# Side-chain replacements in a nanobody directed at a RelE/StbE family toxin

The target is an mRNA interferase toxin of the RelE/StbE family, from a type II toxin-antitoxin system of a Candidatus Bathyarchaeota archaeon.

Target sequence: MWRIIITTTFKQRYKQLNGTLIERVDEATRTLTEAENPLRLGEPKKGRLRGAYGYPISRACRILYTLDWDEQTIHLLRVCAHKQVYR

The binding site is a largely helical surface, bordered by strands, that mixes hydrophobic and charged side chains. The binder is a nanobody of 122 residues, numbered sequentially along its chain.

Starting sequence: QVQLVESGGGSVQPGGSLRLSCVVSGYTFPPRFIGWFRQVPGKGLEWVSGIVTLLGITYYADSVKGRFTISQDNAKNTVYLQMNSLKPEDTAMYYCAAINKAPRFTPDSDYWGKGTQVTVSS

Initially, the nanobody's second complementarity-determining region (CDR2) lies against the surface around target Tyr14. In CDR1, Arg32 forms a salt bridge with target Glu27, while in CDR3, Arg104 hydrogen-bonds to target Tyr14 and pairs with target Asp26.

All structures and binding outcomes here are computed rather than measured. Each design modifies the running best, which at the outset is the starting nanobody.

## Phenylalanine 29 to methionine and leucine 55 to valine

Phe29 in CDR1 rests on target Arg30, and Leu55 in CDR2 contacts target Phe10, Tyr14 and Thr29. In predicted binding, the variant underperforms the running best and is set aside. Met29 still meets Arg30, but Val55 retains only Thr29. The shorter valine probably cannot reach the target's aromatic rings, although either replacement may contribute.

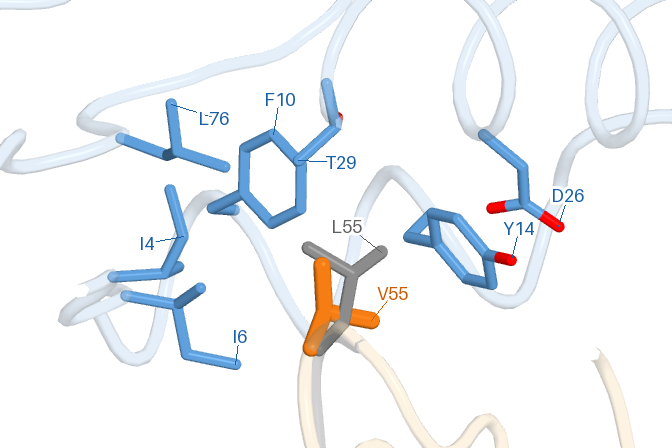
Leucine 55 to valine near target Phe10, Tyr14 and Thr29, with the old side chain gray, the new one orange and target residues blue. Only one of the repeated predictions is pictured each time, with dashes for its possible hydrogen bonds; the discussion ignores those that don't recur across predictions.

## Leucine 54 to threonine and isoleucine 57 to tryptophan

Within CDR2, Leu54 touches target Thr29 and Arg30, while Ile57 sits among target Ile6, Lys11, Tyr14 and Lys15. The predicted effect on affinity is strongly detrimental, and the pair is dropped. The nanobody can no longer be placed reliably on the target. Tryptophan may be too bulky here, or threonine too small and polar.

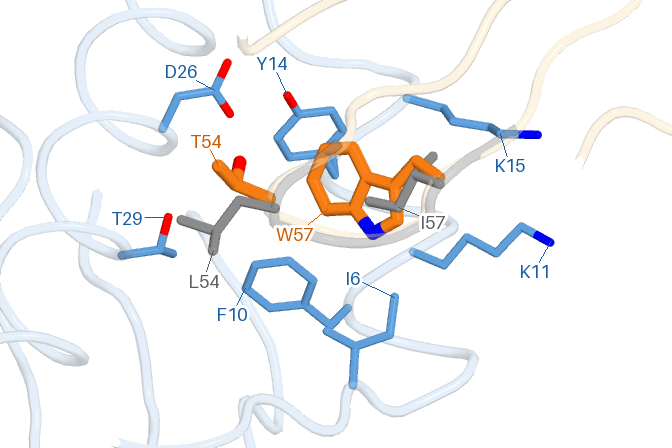
Isoleucine 57 to tryptophan and leucine 54 to threonine, overlaid on the earlier pose near target Tyr14 and Thr29.

## Phenylalanine 29 to alanine and leucine 55 to tyrosine

Binder Phe29 lies against target Arg30, and Leu55 against target Phe10, Tyr14 and Thr29. The new form is predicted to perform better than the running best and takes its place.

Ala29 makes no lasting contact. Tyr55 keeps the leucine's partners, adds target Ile6, Asp26 and Leu76, and hydrogen-bonds to Asp26 and Thr29. Binder Leu54 also gains target Ile4 and Asp26. Tyrosine plausibly suits a hydrophobic recess with polar groups available to its hydroxyl, though the alanine's contribution cannot be separated.

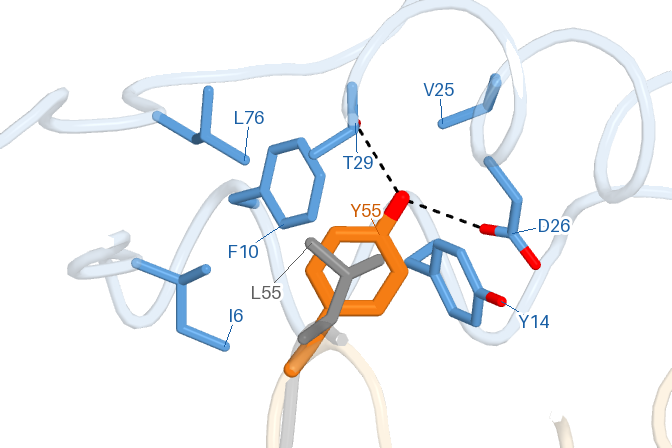
Leucine 55 to tyrosine among target Ile6, Phe10, Tyr14, Asp26, Thr29 and Leu76.

## Isoleucine 57 to valine

Binder Ile57 contacts target Ile6, Lys11, Tyr14 and Lys15. The prediction reads as a large loss in affinity, so isoleucine stays. Val57 keeps the helical partners but loses Ile6 on the strand, suggesting that isoleucine's extra carbon completes an important piece of hydrophobic packing.

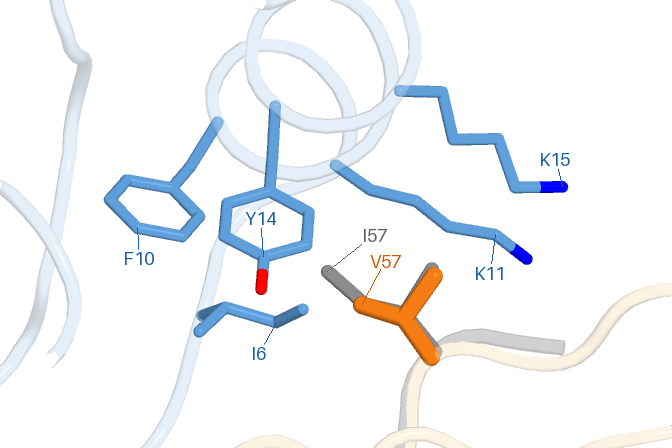
Isoleucine 57 to valine beside target Ile6, Lys11, Tyr14 and Lys15.

## Leucine 54 to histidine and tyrosine 59 to leucine

Binder Leu54 touches target Ile4, Asp26 and Thr29, and Tyr59 in CDR2 lies along target Lys15. The pair appears highly detrimental to modelled binding and is not kept. No dependable bound arrangement emerges. A polar imidazole may fit the leucine's space poorly, and removing the tyrosine ring may weaken packing on the lysine.

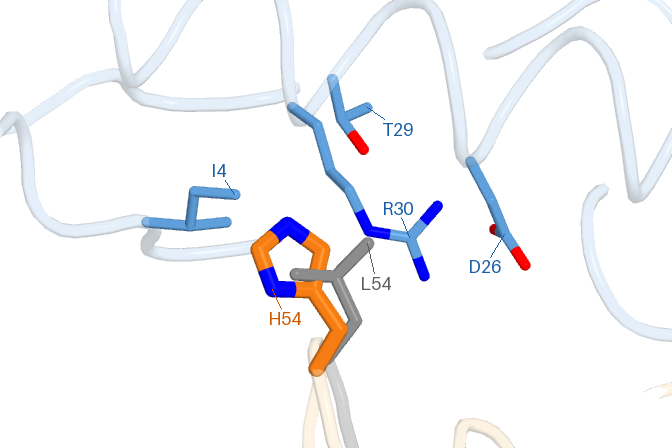
Leucine 54 to histidine near target Ile4, Asp26, Thr29 and Arg30.

## Threonine 58 to glutamate and threonine 106 to serine

Thr58 in CDR2 makes a backbone hydrogen bond to target Lys15, whereas Thr106 in CDR3 has no stable partner. Versus the running best, this variant is predicted to be the stronger binder, and both replacements are carried forward.

Glu58 preserves the backbone bond and adds a salt bridge to target Lys11. Ser106 remains unengaged, while binder Arg104 gains contact with target Ile22. The new charge pair is a likely explanation, but it is not tested alone.

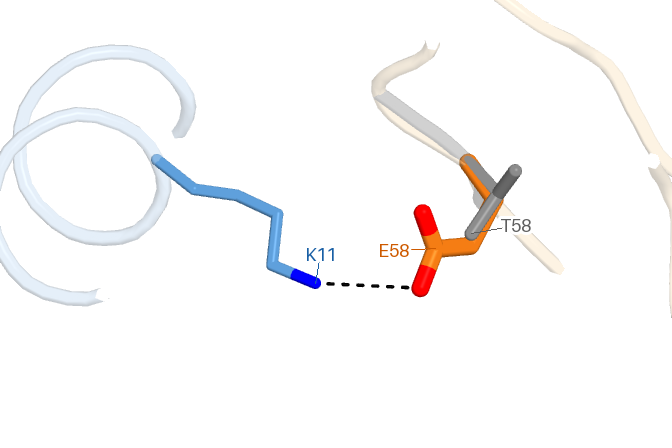
Threonine 58 to glutamate beside target Lys11.

## Serine 109 to tyrosine

Ser109 in CDR3 has no consistent contact with the target. The tyrosine variant outperforms the running best in computed binding and succeeds it. Tyr109 is likewise unengaged, but binder Ala102 takes over from Arg104 against target Ile22. An indirect effect on loop shape is possible; the contacts themselves do not explain the gain.

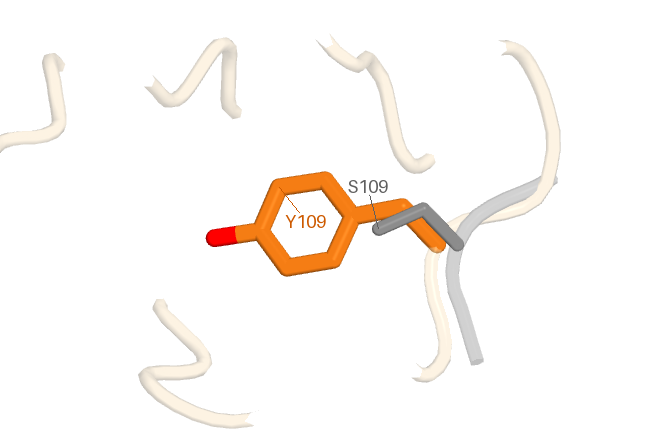
Serine 109 to tyrosine, with no target residue close enough to be drawn.

## Leucine 54 to asparagine and tyrosine 55 to tryptophan

Binder Leu54 contacts target Ile4, Asp26, Thr29 and Arg30, while Tyr55 occupies the recess containing target Phe10 and Leu76. The expected effect on affinity is severely detrimental, and neither replacement is retained.

Asn54 only grazes Asp26. Trp55 still hydrogen-bonds to Asp26 but loses Phe10, Leu76 and the hydrogen bond to Thr29. Binder Val52 also parts from target Tyr14, and Glu58 loses its salt bridge. The larger ring, the polar asparagine or both may unseat CDR2.

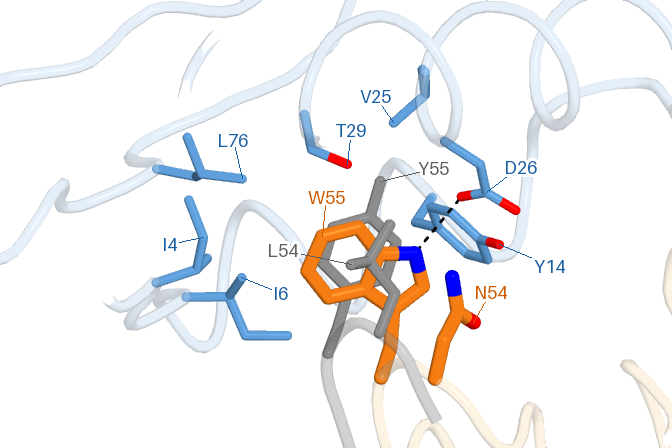
Tyrosine 55 to tryptophan and leucine 54 to asparagine near target Ile4, Tyr14, Asp26 and Thr29.

## Arginine 32 to tryptophan and tyrosine 55 to glutamine

Binder Arg32 now forms salt bridges with target Glu23 and Asp26, close to the like charge of target Arg30. Tyr55 fills its recess, bonded to target Asp26 and Thr29. This form is predicted to perform far worse than the running best and is discarded. Its position on the target is uncertain, perhaps because charge pairing and aromatic packing are removed together.

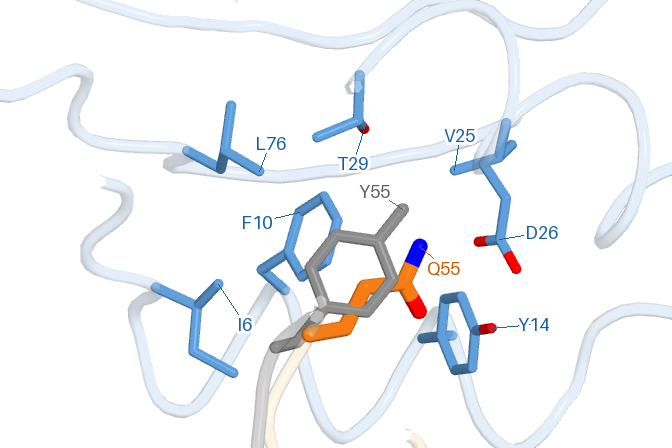
Tyrosine 55 to glutamine, overlaid on the earlier pose near target Phe10, Tyr14, Asp26 and Thr29.

## Valine 52 to phenylalanine

Val52 in CDR2 rests against target Tyr14. The calculation points to a large loss in affinity, so valine remains. The variant has no well-defined placement, probably because a phenyl ring needs more room than exists beside Tyr14.

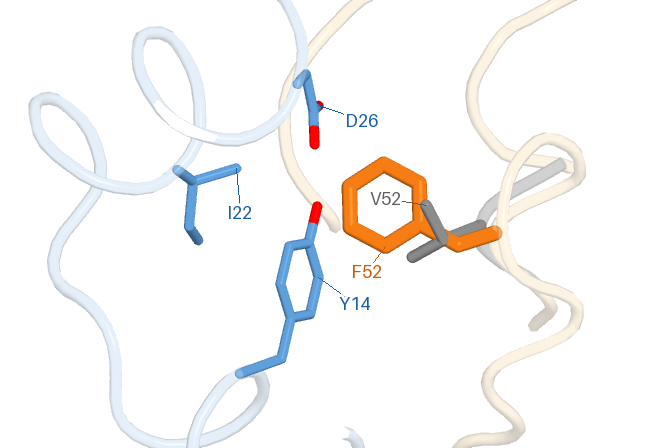
Valine 52 to phenylalanine near target Tyr14, Ile22 and Asp26.

## Leucine 54 to isoleucine

Binder Leu54 lies across target Ile4, Asp26, Thr29 and Arg30. The replacement appears inconsequential for predicted binding, and leucine is kept. Ile54 touches only Thr29, which suggests that a hydrophobic side chain of this size matters more than its exact partners.

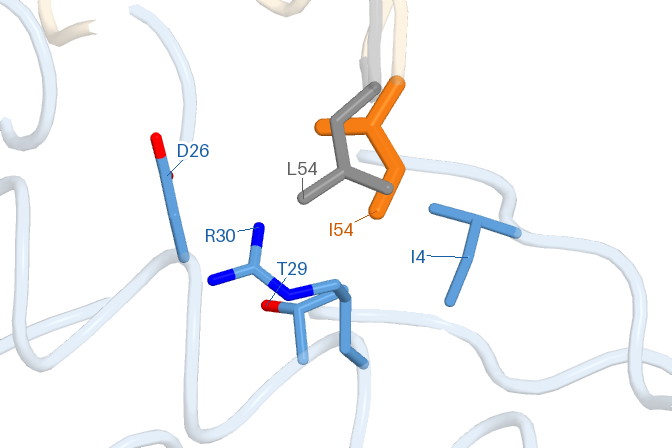
Leucine 54 to isoleucine beside target Ile4, Asp26, Thr29 and Arg30.

## Tyrosine 55 to histidine

Binder Tyr55 contacts target Ile6, Phe10, Tyr14 and Leu76 and hydrogen-bonds to target Asp26 and Thr29. Versus the running best, the variant is modelled as much the weaker binder and is rejected.

His55 touches target Ile4 and Tyr14 and hydrogen-bonds to Tyr14 and Asp26, but loses Ile6, Phe10, Thr29 and Leu76. A ring that can hydrogen-bond thus seems insufficient without tyrosine's reach and hydrophobic surface.

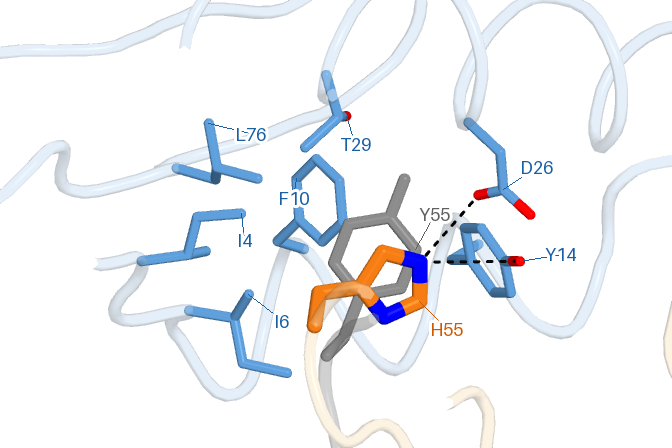
Tyrosine 55 to histidine among target Ile4, Phe10, Tyr14, Asp26 and Leu76.

## Leucine 54 to glutamine and tyrosine 59 to glutamate

Binder Leu54 covers the patch around target Thr29, and Tyr59 flanks target Lys15. In predicted binding, the variant greatly underperforms the running best, which stands. No credible complex is obtained. Glutamate could in principle pair with the lysine, but that may not compensate for making both packing residues more polar.

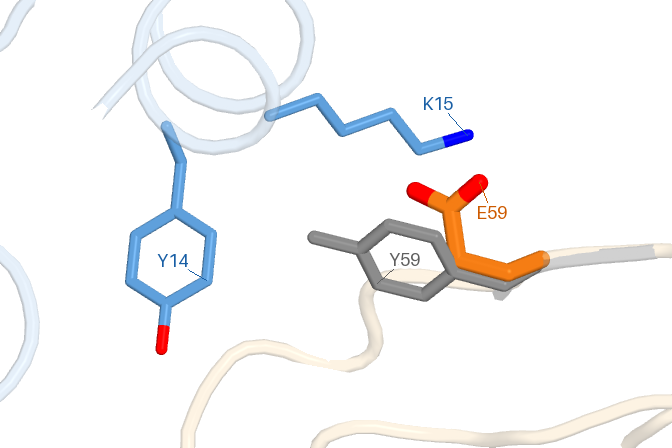
Tyrosine 59 to glutamate, overlaid on the earlier pose beside target Tyr14 and Lys15.

## Lysine 101 to aspartate

Lys101 in CDR3 has no persistent target partner. No real effect on affinity is expected, and the replacement is not adopted. Asp101 is also unengaged, and binder Leu54 loses target Ile4 without evident cost. Charge reversal is presumably tolerated because neither side chain pairs with the target.

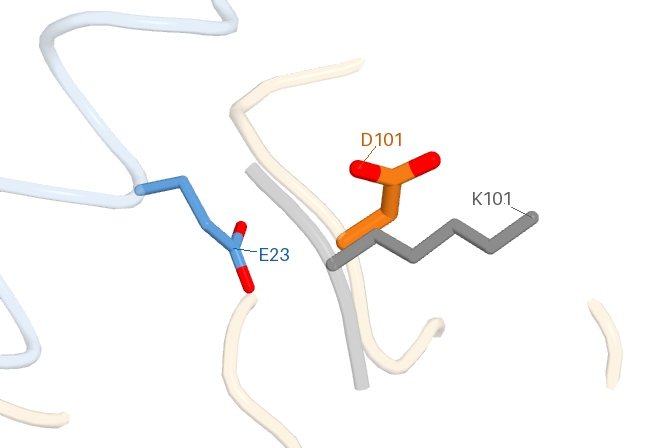
Lysine 101 to aspartate, shown with target Glu23.

## Tyrosine 55 to isoleucine and tyrosine 59 to lysine

Binder Tyr55 spans the recess from target Tyr14 to Leu76, while Tyr59 leans on target Lys15. This form is computed to perform far worse than the running best and is dropped. Its binding geometry is unresolved. Isoleucine lacks the ring and hydroxyl, and the new lysine may repel Lys15; either could explain the loss.

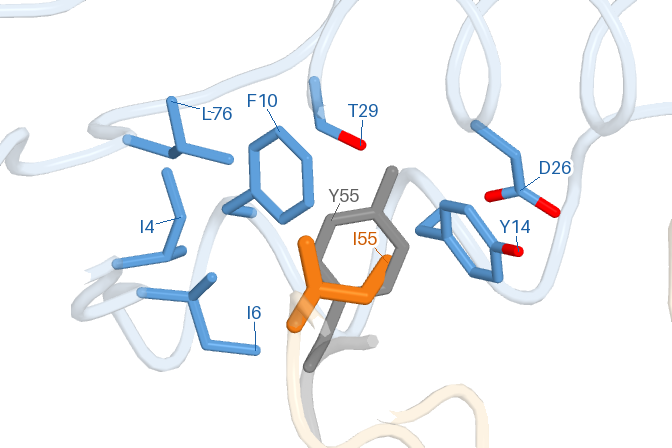
Tyrosine 55 to isoleucine near target Phe10, Tyr14, Asp26, Thr29 and Leu76.

## Arginine 32 to glycine and glutamate 58 to glutamine

Binder Arg32 pairs with target Glu23 and Asp26, and Glu58 with target Lys11. The prediction indicates a loss in affinity, so both charged residues stay. Gly32 makes no sustained contact, and Gln58 keeps only the backbone bond to target Lys15. The salt bridges probably contribute, although their separate shares are unknown.

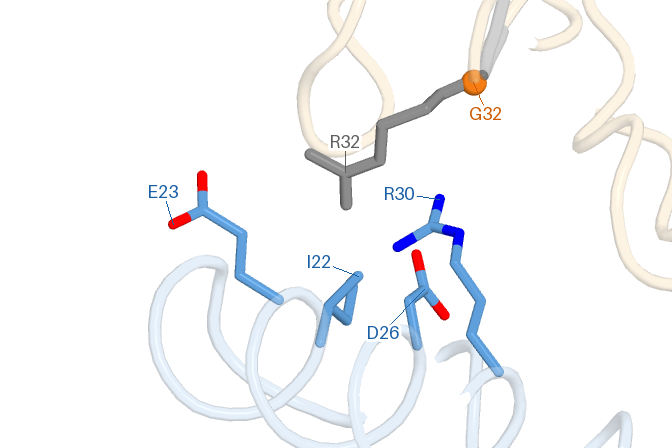
Arginine 32 to glycine near target Glu23, Asp26 and Arg30.

## Tyrosine 55 to leucine and glutamate 58 to threonine

These replacements restore starting residues where binder Tyr55 fills its recess and Glu58 pairs with target Lys11. The reversion appears very detrimental to predicted binding and is not retained.

Leu55 contacts only target Phe10, Tyr14 and Thr29, Thr58 keeps just its backbone bond, and binder Leu54 loses target Ile4 and Asp26. A new backbone hydrogen bond between binder Ala102 and target Glu23 apparently cannot compensate. The result supports the joint value of Tyr55 and Glu58.

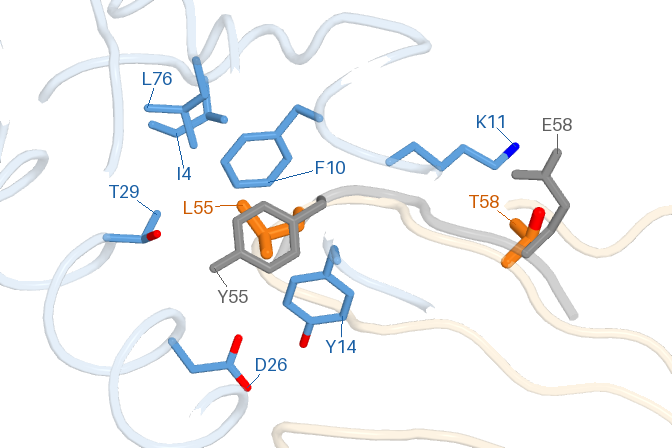
Tyrosine 55 to leucine and glutamate 58 to threonine near target Lys11, Tyr14, Asp26 and Thr29.

## Alanine 102 to tyrosine

Ala102 in CDR3 touches target Ile22. Versus the running best, the variant is predicted to be an equally good binder, and alanine stays. Tyr102 extends across target Gly19, Ile22 and Glu23. This added packing may be too peripheral to repay the cost of ordering a larger side chain.

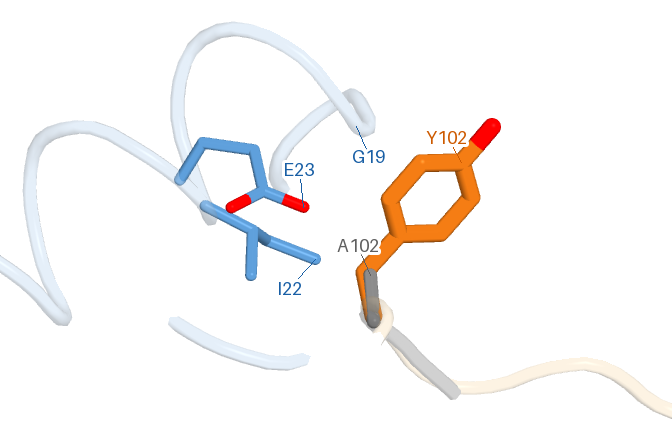
Alanine 102 to tyrosine beside target Gly19, Ile22 and Glu23.

## The resulting nanobody and the target's preferences

The best design overall carries phenylalanine 29 to alanine, leucine 55 to tyrosine, threonine 58 to glutamate, threonine 106 to serine and serine 109 to tyrosine. Its interface is modelled with confidence, and it is predicted to bind far better than the starting nanobody.

Final sequence: QVQLVESGGGSVQPGGSLRLSCVVSGYTAPPRFIGWFRQVPGKGLEWVSGIVTLYGIEYYADSVKGRFTISQDNAKNTVYLQMNSLKPEDTAMYYCAAINKAPRFSPDYDYWGKGTQVTVSS

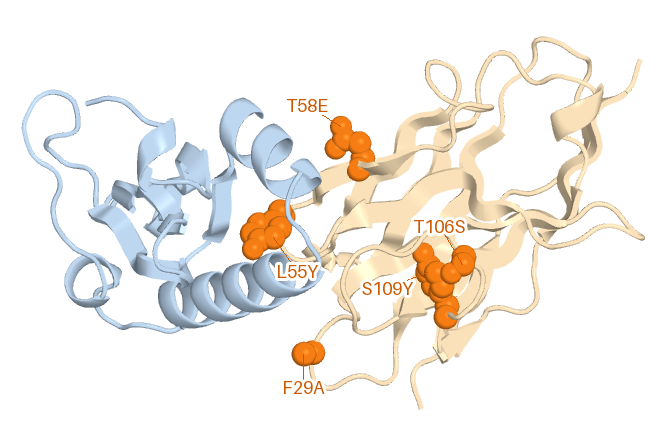
The final complex, with the target pale blue, the nanobody pale orange and side chains that differ from the start as orange spheres.

The predictions favor an interface carried by CDR2. At binder position 55 they favor tyrosine, which combines packing against target Ile6, Phe10, Tyr14 and Leu76 with hydrogen bonds to Asp26 and Thr29. Around it, they favor a compact valine at 52, leucine or isoleucine at 54, and an isoleucine at 57 that reaches target Ile6. Tyr59 is best left against target Lys15, although it is only ever replaced alongside another residue.

Complementary charges appear to support this core, with binder Glu58 facing target Lys11 and binder Arg32 facing target Glu23 and Asp26. CDR3 tolerates the replacements tried at 101 and 102, and tyrosine at 109 helps for reasons that remain unclear.

The predictions argue against bulk at 52, shortening at 57 and exchanging the tyrosine at 55. On the less direct evidence of paired replacements, they also discourage polar residues at 54, tryptophan at 57, charged residues at 59 and removal of the flanking salt bridges.